# Substitutions in an antibody Fv against TOM20

The target is the mitochondrial import receptor subunit TOM20 homolog from Percomorphaceae.

Target sequence: KERAGLAKLPDLKDAEAVQKFFLEEIQLGEELLAQGDYEKGVDHLTNAIAVCGQPQQLLQVLQQTLPPPVFQMLLTKLPSISQQLRVLCLAQGDFDT

Starting Fv, numbered sequentially along each chain: VH: QVQLQESGPGLVKPSETLSLTCAVSGHSITSIYFWGWIRQPPGRGLEWIGSIIHYGRTTTNPSLKSRATISVDTSKNQFSLKLNSVTAADTAVYYCARQGIITQEIDYWGQGTLVTVSS VL: DIQLTQSPSFLSASVGDRVTIICRASQGSFNNLAWYQQKPGKAPKLLIYAASVLESGVPSRFSGSGSGTEFTLTISSLQPEDFATYYCQQSSNLLLTFGQGTKVEIK

Co-folded model of the target and the binder:
């Protein structure tokens, strides 16, 4: 998955670099989703989640805003996210309208 | 370029329904954004009313949830606000807006339309 | 839900001054804070999004910073066209909140 190798990630100890990377990936993800390129959009969102300080808040937003098939695609691409976060997303239950 | 334009009656009687429509041009309303309504009473601050994504998912300010309905008409590239049972407190300039689905910033605003609630 | 408090609510300044406006959130989030400028009779205009990213076409004298619960909008050298009301905005759980505004007037 194109979360990128170590050379692409920011220095995780540099809070400003991490914030910049997070926001750039969010923005690119949003643009790709708006264009209908769901897979690439989701790939960038997984990069943002990987460095997010409060991933539960971000996942709650995504669960409520993404079309259900797109959100499911996102979940399948996050196997390295902590078990707690995955359990929390599933425990919030059905997100069909 | 994206443009948002509000339309609707400028005067509404108390207890009636305030009804506004926002026409979106230069961009498809079916892009994945929130399409939102914000109001500003004269001389006061901004208050978010609610927002909708084109496939019908809405979020609404809890203080207005019982009275506000937001809808979208994708065939006309428009979205709308209905606010029931208005009082003088609902007098405000109403703006429609395009809003990012994740970061929630509003990058395009309509010009705003004043709605006065008065007998 | 996030509550946003701006300080100061009112600021009197001269052209050329460095102006700092603070927005404090009642709880932390993923730094999705935005700043808007509003002139009388006009719709607000986005200046800064994502706490620190300058919107296209906005002069570089505007900058944003901060994270967690405290965010700052800075105007490095105030110009005549910058006298306006400034609002911060953030969201939590898809509920949008604006600060109460900061009016910047000519001293």
């Amino acid at each position: 998955k194109e979360r990128a190798g170590l050379a692409k990630l920011p220095d995780l100890k540099d809070a400003e670099a991490v914030q910049k990377f997070f926001l750039e990936e969010i923005q690119l993800g949003e643009e790709l989703l708006a264009q209908g390129d769901y897979e690439k959009g989701v790939d960038h969102l997984t990069n943002a989640i990987a460095v997010c300080g409060q991933p539960q808040q971000l996942l709650q937003v995504l669960q409520q805003t993404l079309p259900p098939p797109v959100f499911q695609m996102l979940l399948t691409k996050l196997p390295s996210i902590s078990q707690q976060l995955r359990v929390l997303c599933l425990a919030q239950g059905d997100f069909d309208t | 370029q994206v443009q948002l334009q509000e339309s609707g009656p400028g005067l509404v009687k108390p207890s009636e329904t305030l009804s506004l429509t926002c026409a979106v041009s230069g961009h498809s309303i079916t892009s994945i954004y929130f399409w939102g309504w914000i109001r500003q009473p004269p001389g006061r601050g901004l208050e978010w009313i609610g927002s909708i994504i084109h496939y019908g998912r809405t979020t609404t300010n809890p203080s207005l949830k019982s009275r506000a309905t937001i809808s979208v008409d994708t065939s006309k590239n428009q979205f709308s606000l209905k606010l029931n049972s208005v009082t003088a407190a609902d007098t405000a300039v109403y703006y429609c807006a395009r809003q990012g689905i994740i970061t929630q910033e509003i990058d395009y605003w309509g010009q705003g339309t004043l709605v006065t609630v008065s007998s | 839900d996030i509550q946003l408090t701006q300080s100061p609510s009112f600021l009197s300044a001269s052209v050329g001054d460095r102006v700092t406006i603070i927005c404090r959130a009642s709880q932390g989030s993923f730094n999705n804070l935005a700043w808007y400028q509003q002139k009388p009779g006009k719709a607000p205009k986005l200046l800064i999004y994502a706490a620190s990213v300058l919107e296209s076409g906005v002069p570089s004298r505007f900058s944003g910073s901060g994270s967690g619960t405290e965010f700052t909008l800075t105007i490095s050298s105030l110009q005549p066209e910058d006298f306006a009301t400034y609002y911060c905005q953030q969201s939590s759980n898809l509920l949008l909140t604006f600060g109460q505004g900061t009016k910047v007037e000519i001293k």

All structures and binding changes described here are computed predictions, not measurements.

Design 1. VL N31 in CDR-L1 grazes target Q19 and L23, while VL L94 in CDR-L3 rests against target V61, Q64 and T65. What does VL N31S + L94E do?

Prediction: Binding is greatly reduced, and no reliable complex emerges. A charge on the partly nonpolar patch around target V61 may be costly, though neither substitution is isolated.

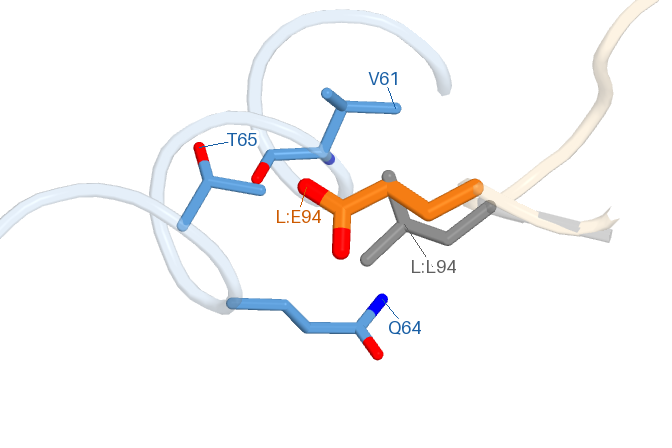
VL L94E overlaid on the parent's pose near target V61, Q64 and T65, with the old side chain gray, the new one orange and target residues blue. These views use one predicted model apiece and draw its polar contacts as dashes; the discussion ignores those that don't recur across predictions.

Design 2. What if VL N31I alone replaces that lightly touching amide with a branched hydrocarbon?

Prediction: The modelled interaction is essentially unchanged. The isoleucine only brushes target L23, probably burying too little surface to matter. The starting design remains the parent.

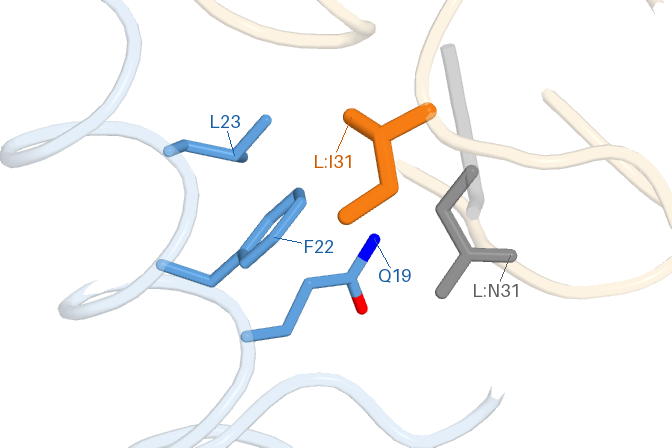
VL N31I beside target Q19, F22 and L23.

Design 3. In CDR-H3, VH I102 nestles among target I26, E30, L45 and L62, and its backbone hydrogen-bonds to E30. VH Q104 has no lasting contact. How does VH I102V + Q104L fare?

Prediction: The pair is expected to enhance affinity, and this becomes the parent. Valine keeps the backbone bond and the packing against target I26 and E30, and VH I101 now also leans on E30. The leucine finds no steady partner, so the contacts do not clearly explain the gain.

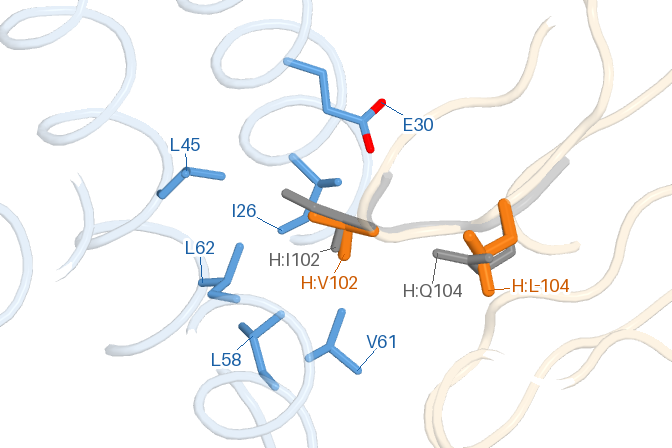
VH I102V + Q104L with target I26, E30, L45, V61 and L62.

Design 4. VL S29 in CDR-L1 skims target Q54 and Q57, VL V53 in CDR-L2 skims target L23, and VL L94 covers target V61, Q64 and T65. What follows from VL S29N + V53H + L94Y?

Prediction: The modelled interaction gets much weaker, with no dependable placement. Tyrosine may be too bulky for the leucine's site, but the other substitutions could contribute.

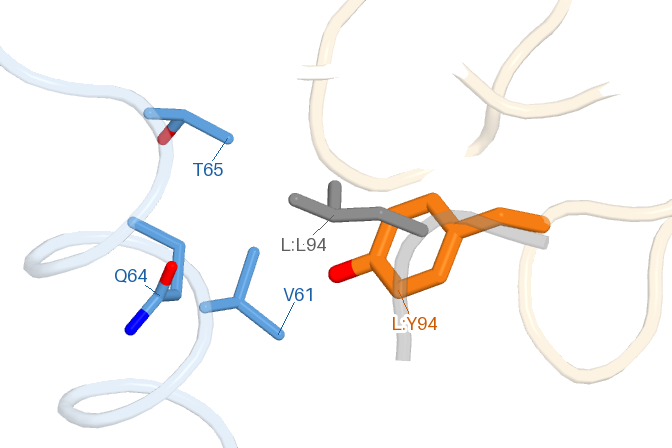
VL L94Y with target V61, Q64 and T65.

Design 5. Neither VL N32 in CDR-L1 nor VL S91 in CDR-L3 touches the target consistently. Does VL N32Y + S91A matter?

Prediction: It is expected to reduce affinity. Neither new residue makes steady contact, and VH Y55 even gains a hydrogen bond to the target L66 backbone. The contacts leave this loss unexplained.

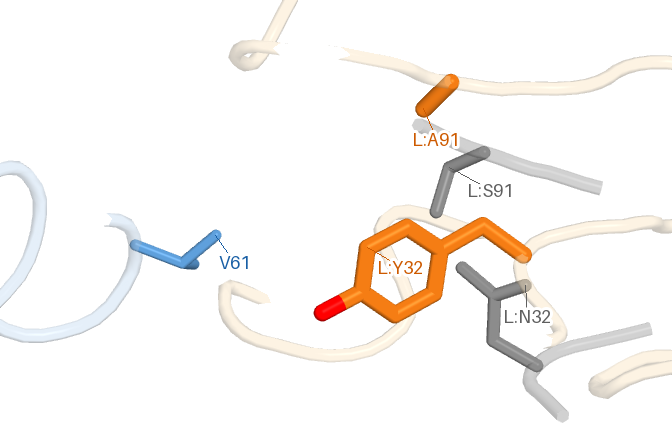
VL N32Y + S91A near target V61.

Design 6. VH V102 sits against target I26 and E30, and framework residue VL Y49 lies against target Q27 and hydrogen-bonds to it. What comes of VH V102R + VL Y49N?

Prediction: The predicted loss is large, and the binding mode becomes uncertain. Although arginine could pair with target E30, it probably fits poorly in this largely hydrophobic site. Asparagine may also be too short to reach target Q27.

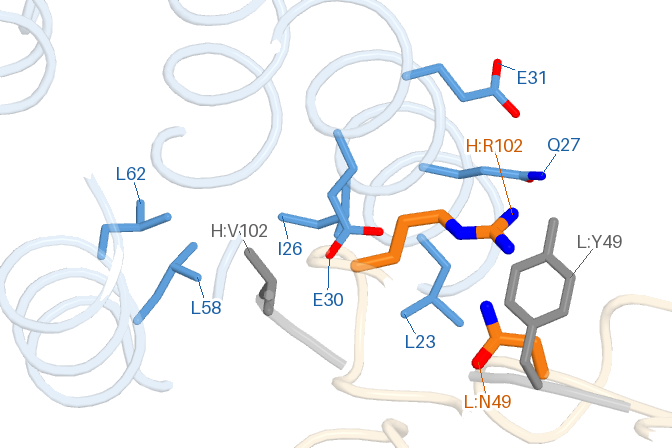
VH V102R + VL Y49N overlaid on the parent's pose near target I26, Q27 and E30.

Design 7. VL F30 in CDR-L1 presses against target F22, Q57 and L58. VL Y49 engages target Q27, and VL L94 the patch around target V61. What about VL F30R + Y49I + L94P?

Prediction: Modelled binding drops sharply, leaving no trustworthy pose. Removing two aromatic rings and constraining CDR-L3 with proline plausibly disrupts several contacts at once.

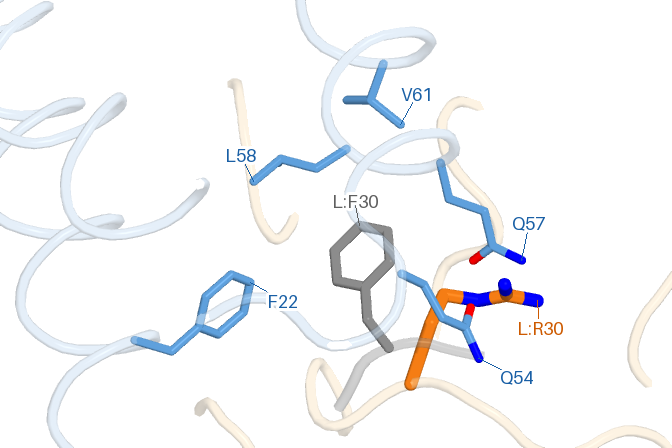
VL F30R overlaid on the parent's pose near target F22, Q57 and L58.

Design 8. Target T65 touches VH I53 in CDR-H2 and VH I101, which also contacts target E30. VH Y55 hydrogen-bonds to the T65 backbone and rests on target P67. How does VH I53L + Y55E + I101T compare?

Prediction: It is predicted to impair binding severely, and the Fv cannot be placed reliably. Glutamate and threonine may strip too much nonpolar cover from target T65 and P67.

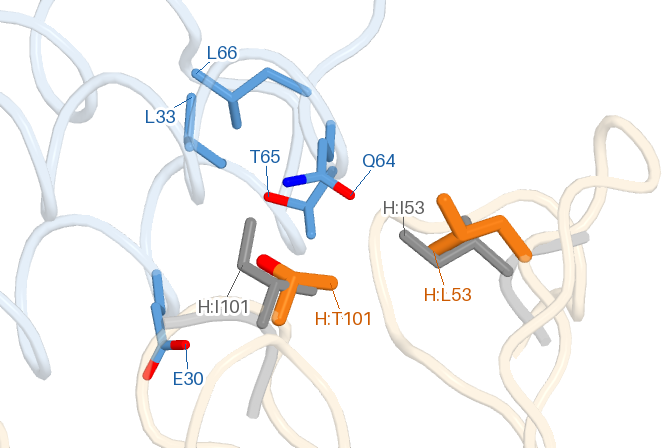
VH I53L + I101T with target E30, L33, Q64 and T65.

Design 9. VH Y55W + I101V keeps an aromatic residue by target P67 and a branched hydrocarbon by target T65. What happens?

Prediction: Expected affinity falls steeply, without a convincing complex. Tryptophan is larger than tyrosine and lacks its hydroxyl, while valine is shorter than isoleucine. Either could disturb the fit.

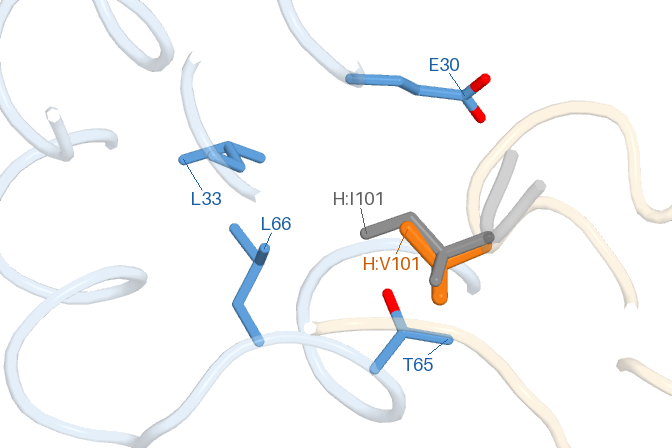
VH I101V with target E30, L33, T65 and L66.

Design 10. VL L94G removes the side chain lying across target V61, Q64 and T65. What is its effect alone?

Prediction: The modelled interaction gets far weaker and has no well-defined pose. This single substitution suggests that the leucine's packing matters, although glycine may also loosen the loop.

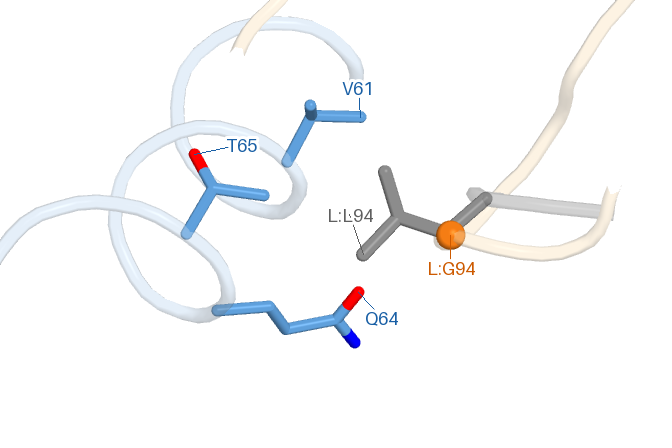
VL L94G with target V61, Q64 and T65.

Design 11. VH S31 in CDR-H1 grazes target A34, VH I53 meets target T65, and VH Y55 spans target T65 and P67. What does VH S31Q + I53K + Y55F bring?

Prediction: It brings a large predicted loss and no credible bound arrangement. Lysine puts a charge at a packing position, and phenylalanine lacks the hydroxyl for bonding to the target backbone. Both are plausible causes.

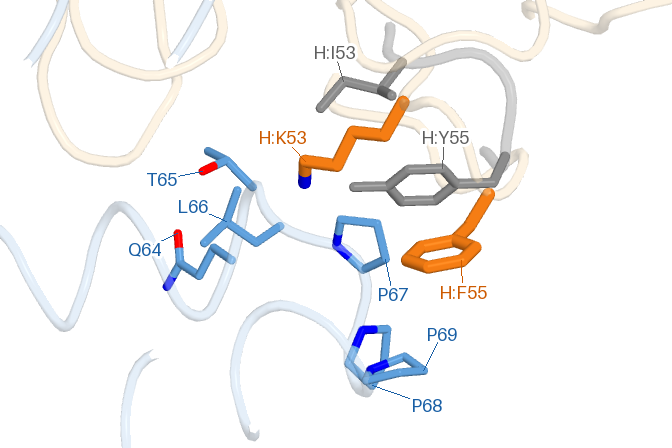
VH I53K + Y55F with target Q64, T65, L66 and P67.

Design 12. VL F30M trades the ring against target F22, Q57 and L58 for a flexible nonpolar chain. How does binding respond?

Prediction: Computed binding is greatly reduced, and the complex is poorly defined. Hydrophobicity alone seems insufficient here, so the ring's flat, rigid shape probably matters.

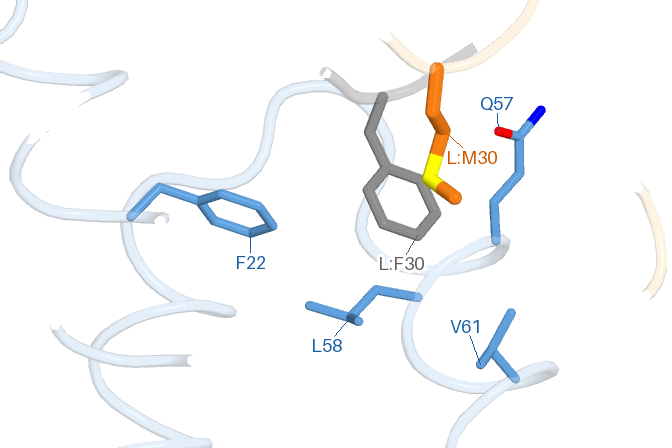
VL F30M with target F22, Q57, L58 and V61.

Design 13. VH R57 in CDR-H2 lies along target Q64 and hydrogen-bonds to its backbone. VL L94 touches the same glutamine. What results from VH R57Y + VL L94F?

Prediction: The pair is expected to reduce affinity greatly, with no reliable pose. Losing the arginine's bond, crowding the leucine's site with a ring, or both could be responsible.

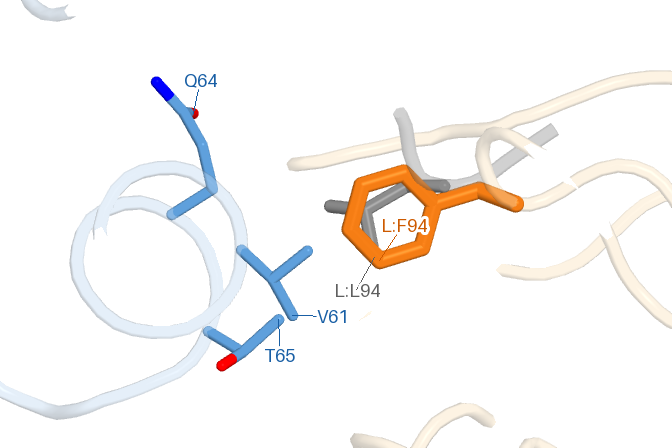
VL L94F with target V61, Q64 and T65.

Design 14. In CDR-H1, VH I32 touches target P67 and VH F34 touches target T65. VH I101 contacts target E30 and T65. How does VH I32L + F34L + I101V fare?

Prediction: The modelled interaction gets stronger, and this becomes the parent. VH L32 reaches target L33 as well as P67, and VH L34 stays on T65. VH V101 makes its backbone bond to target T65 instead of E30, which now bonds to the VH T103 backbone. VH V102 gains target L45 and VL F30 gains target V61, while VL A50 loses target L23. The substitutions may jointly let the loops settle better. Since valine is tolerated here, VH Y55W looks the likelier problem in design 9.

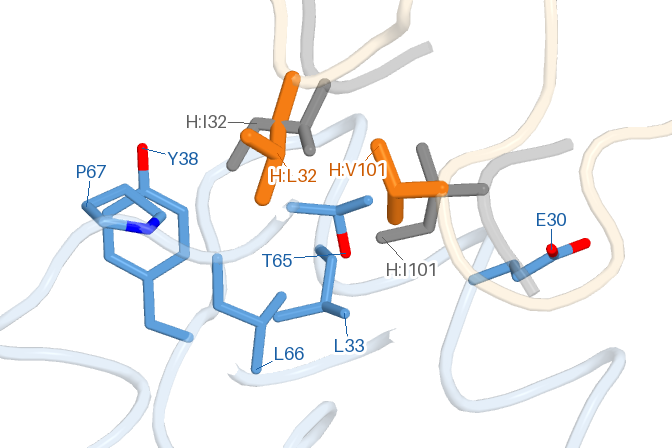
VH I32L + I101V with target E30, L33, T65 and P67.

Design 15. VH E105 in CDR-H3 lies close to target E30, which is also negatively charged. What does VH E105R do?

Prediction: A large predicted gain makes this the parent. Arginine forms a salt bridge with target E30, and turning repulsion into attraction is the likely reason. The VH V101 backbone now bonds to E30, VH T103 packs against it, and VH L104 reaches target V61. VL S29 loses a hydrogen bond to target Q57.

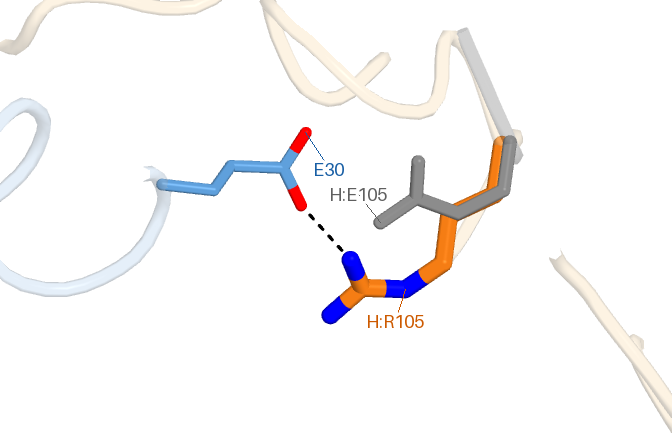
VH E105R with target E30.

Design 16. VH L34 touches target T65, VH R57 bonds to the backbone of target Q63 and Q64, and VL L94 covers target Q64 and T65. What about VH L34F + VH R57Y + VL L94I?

Prediction: Modelled binding is reduced, so the parent stays. Phenylalanine still meets target T65, but tyrosine rests on Q64 without the backbone bonds, and isoleucine retains only Q64. VH V101 and L104 lose their packing against target T65 and V61, respectively. These losses probably add up.

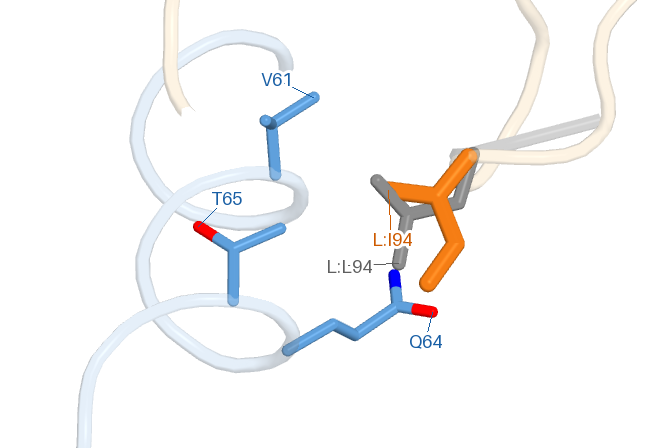
VL L94I with target V61, Q64 and T65.

The best overall is design 15, which carries VH I32L + F34L + I101V + I102V + Q104L + E105R and is predicted to bind far better than the start.

Final sequence: VH: QVQLQESGPGLVKPSETLSLTCAVSGHSITSLYLWGWIRQPPGRGLEWIGSIIHYGRTTTNPSLKSRATISVDTSKNQFSLKLNSVTAADTAVYYCARQGVVTLRIDYWGQGTLVTVSS VL: DIQLTQSPSFLSASVGDRVTIICRASQGSFNNLAWYQQKPGKAPKLLIYAASVLESGVPSRFSGSGSGTEFTLTISSLQPEDFATYYCQQSSNLLLTFGQGTKVEIK

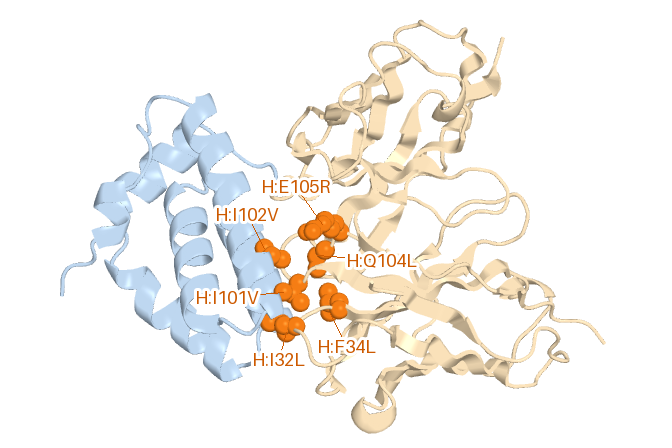
The final complex, with the target pale blue, the binder pale orange and side chains that differ from the start as orange spheres.

Against this target, the predictions favor a positive charge at VH 105 facing target E30, supported by backbone hydrogen bonds from VH 101 to 103. They favor modest aliphatic side chains nearby: valine at VH 101 and 102, and leucine at VH 32, 34 and 104, although these arrive only in groups. Single substitutions support keeping phenylalanine at VL 30, by target Q57 and L58, and leucine at VL 94, by target Q64 and T65. Less direct evidence supports keeping VH I53, Y55 and R57 and VL Y49. The predictions disfavor designs that put charges at nonpolar packing positions, place rings at VL 94, or remove side chains that hydrogen-bond to the target backbone.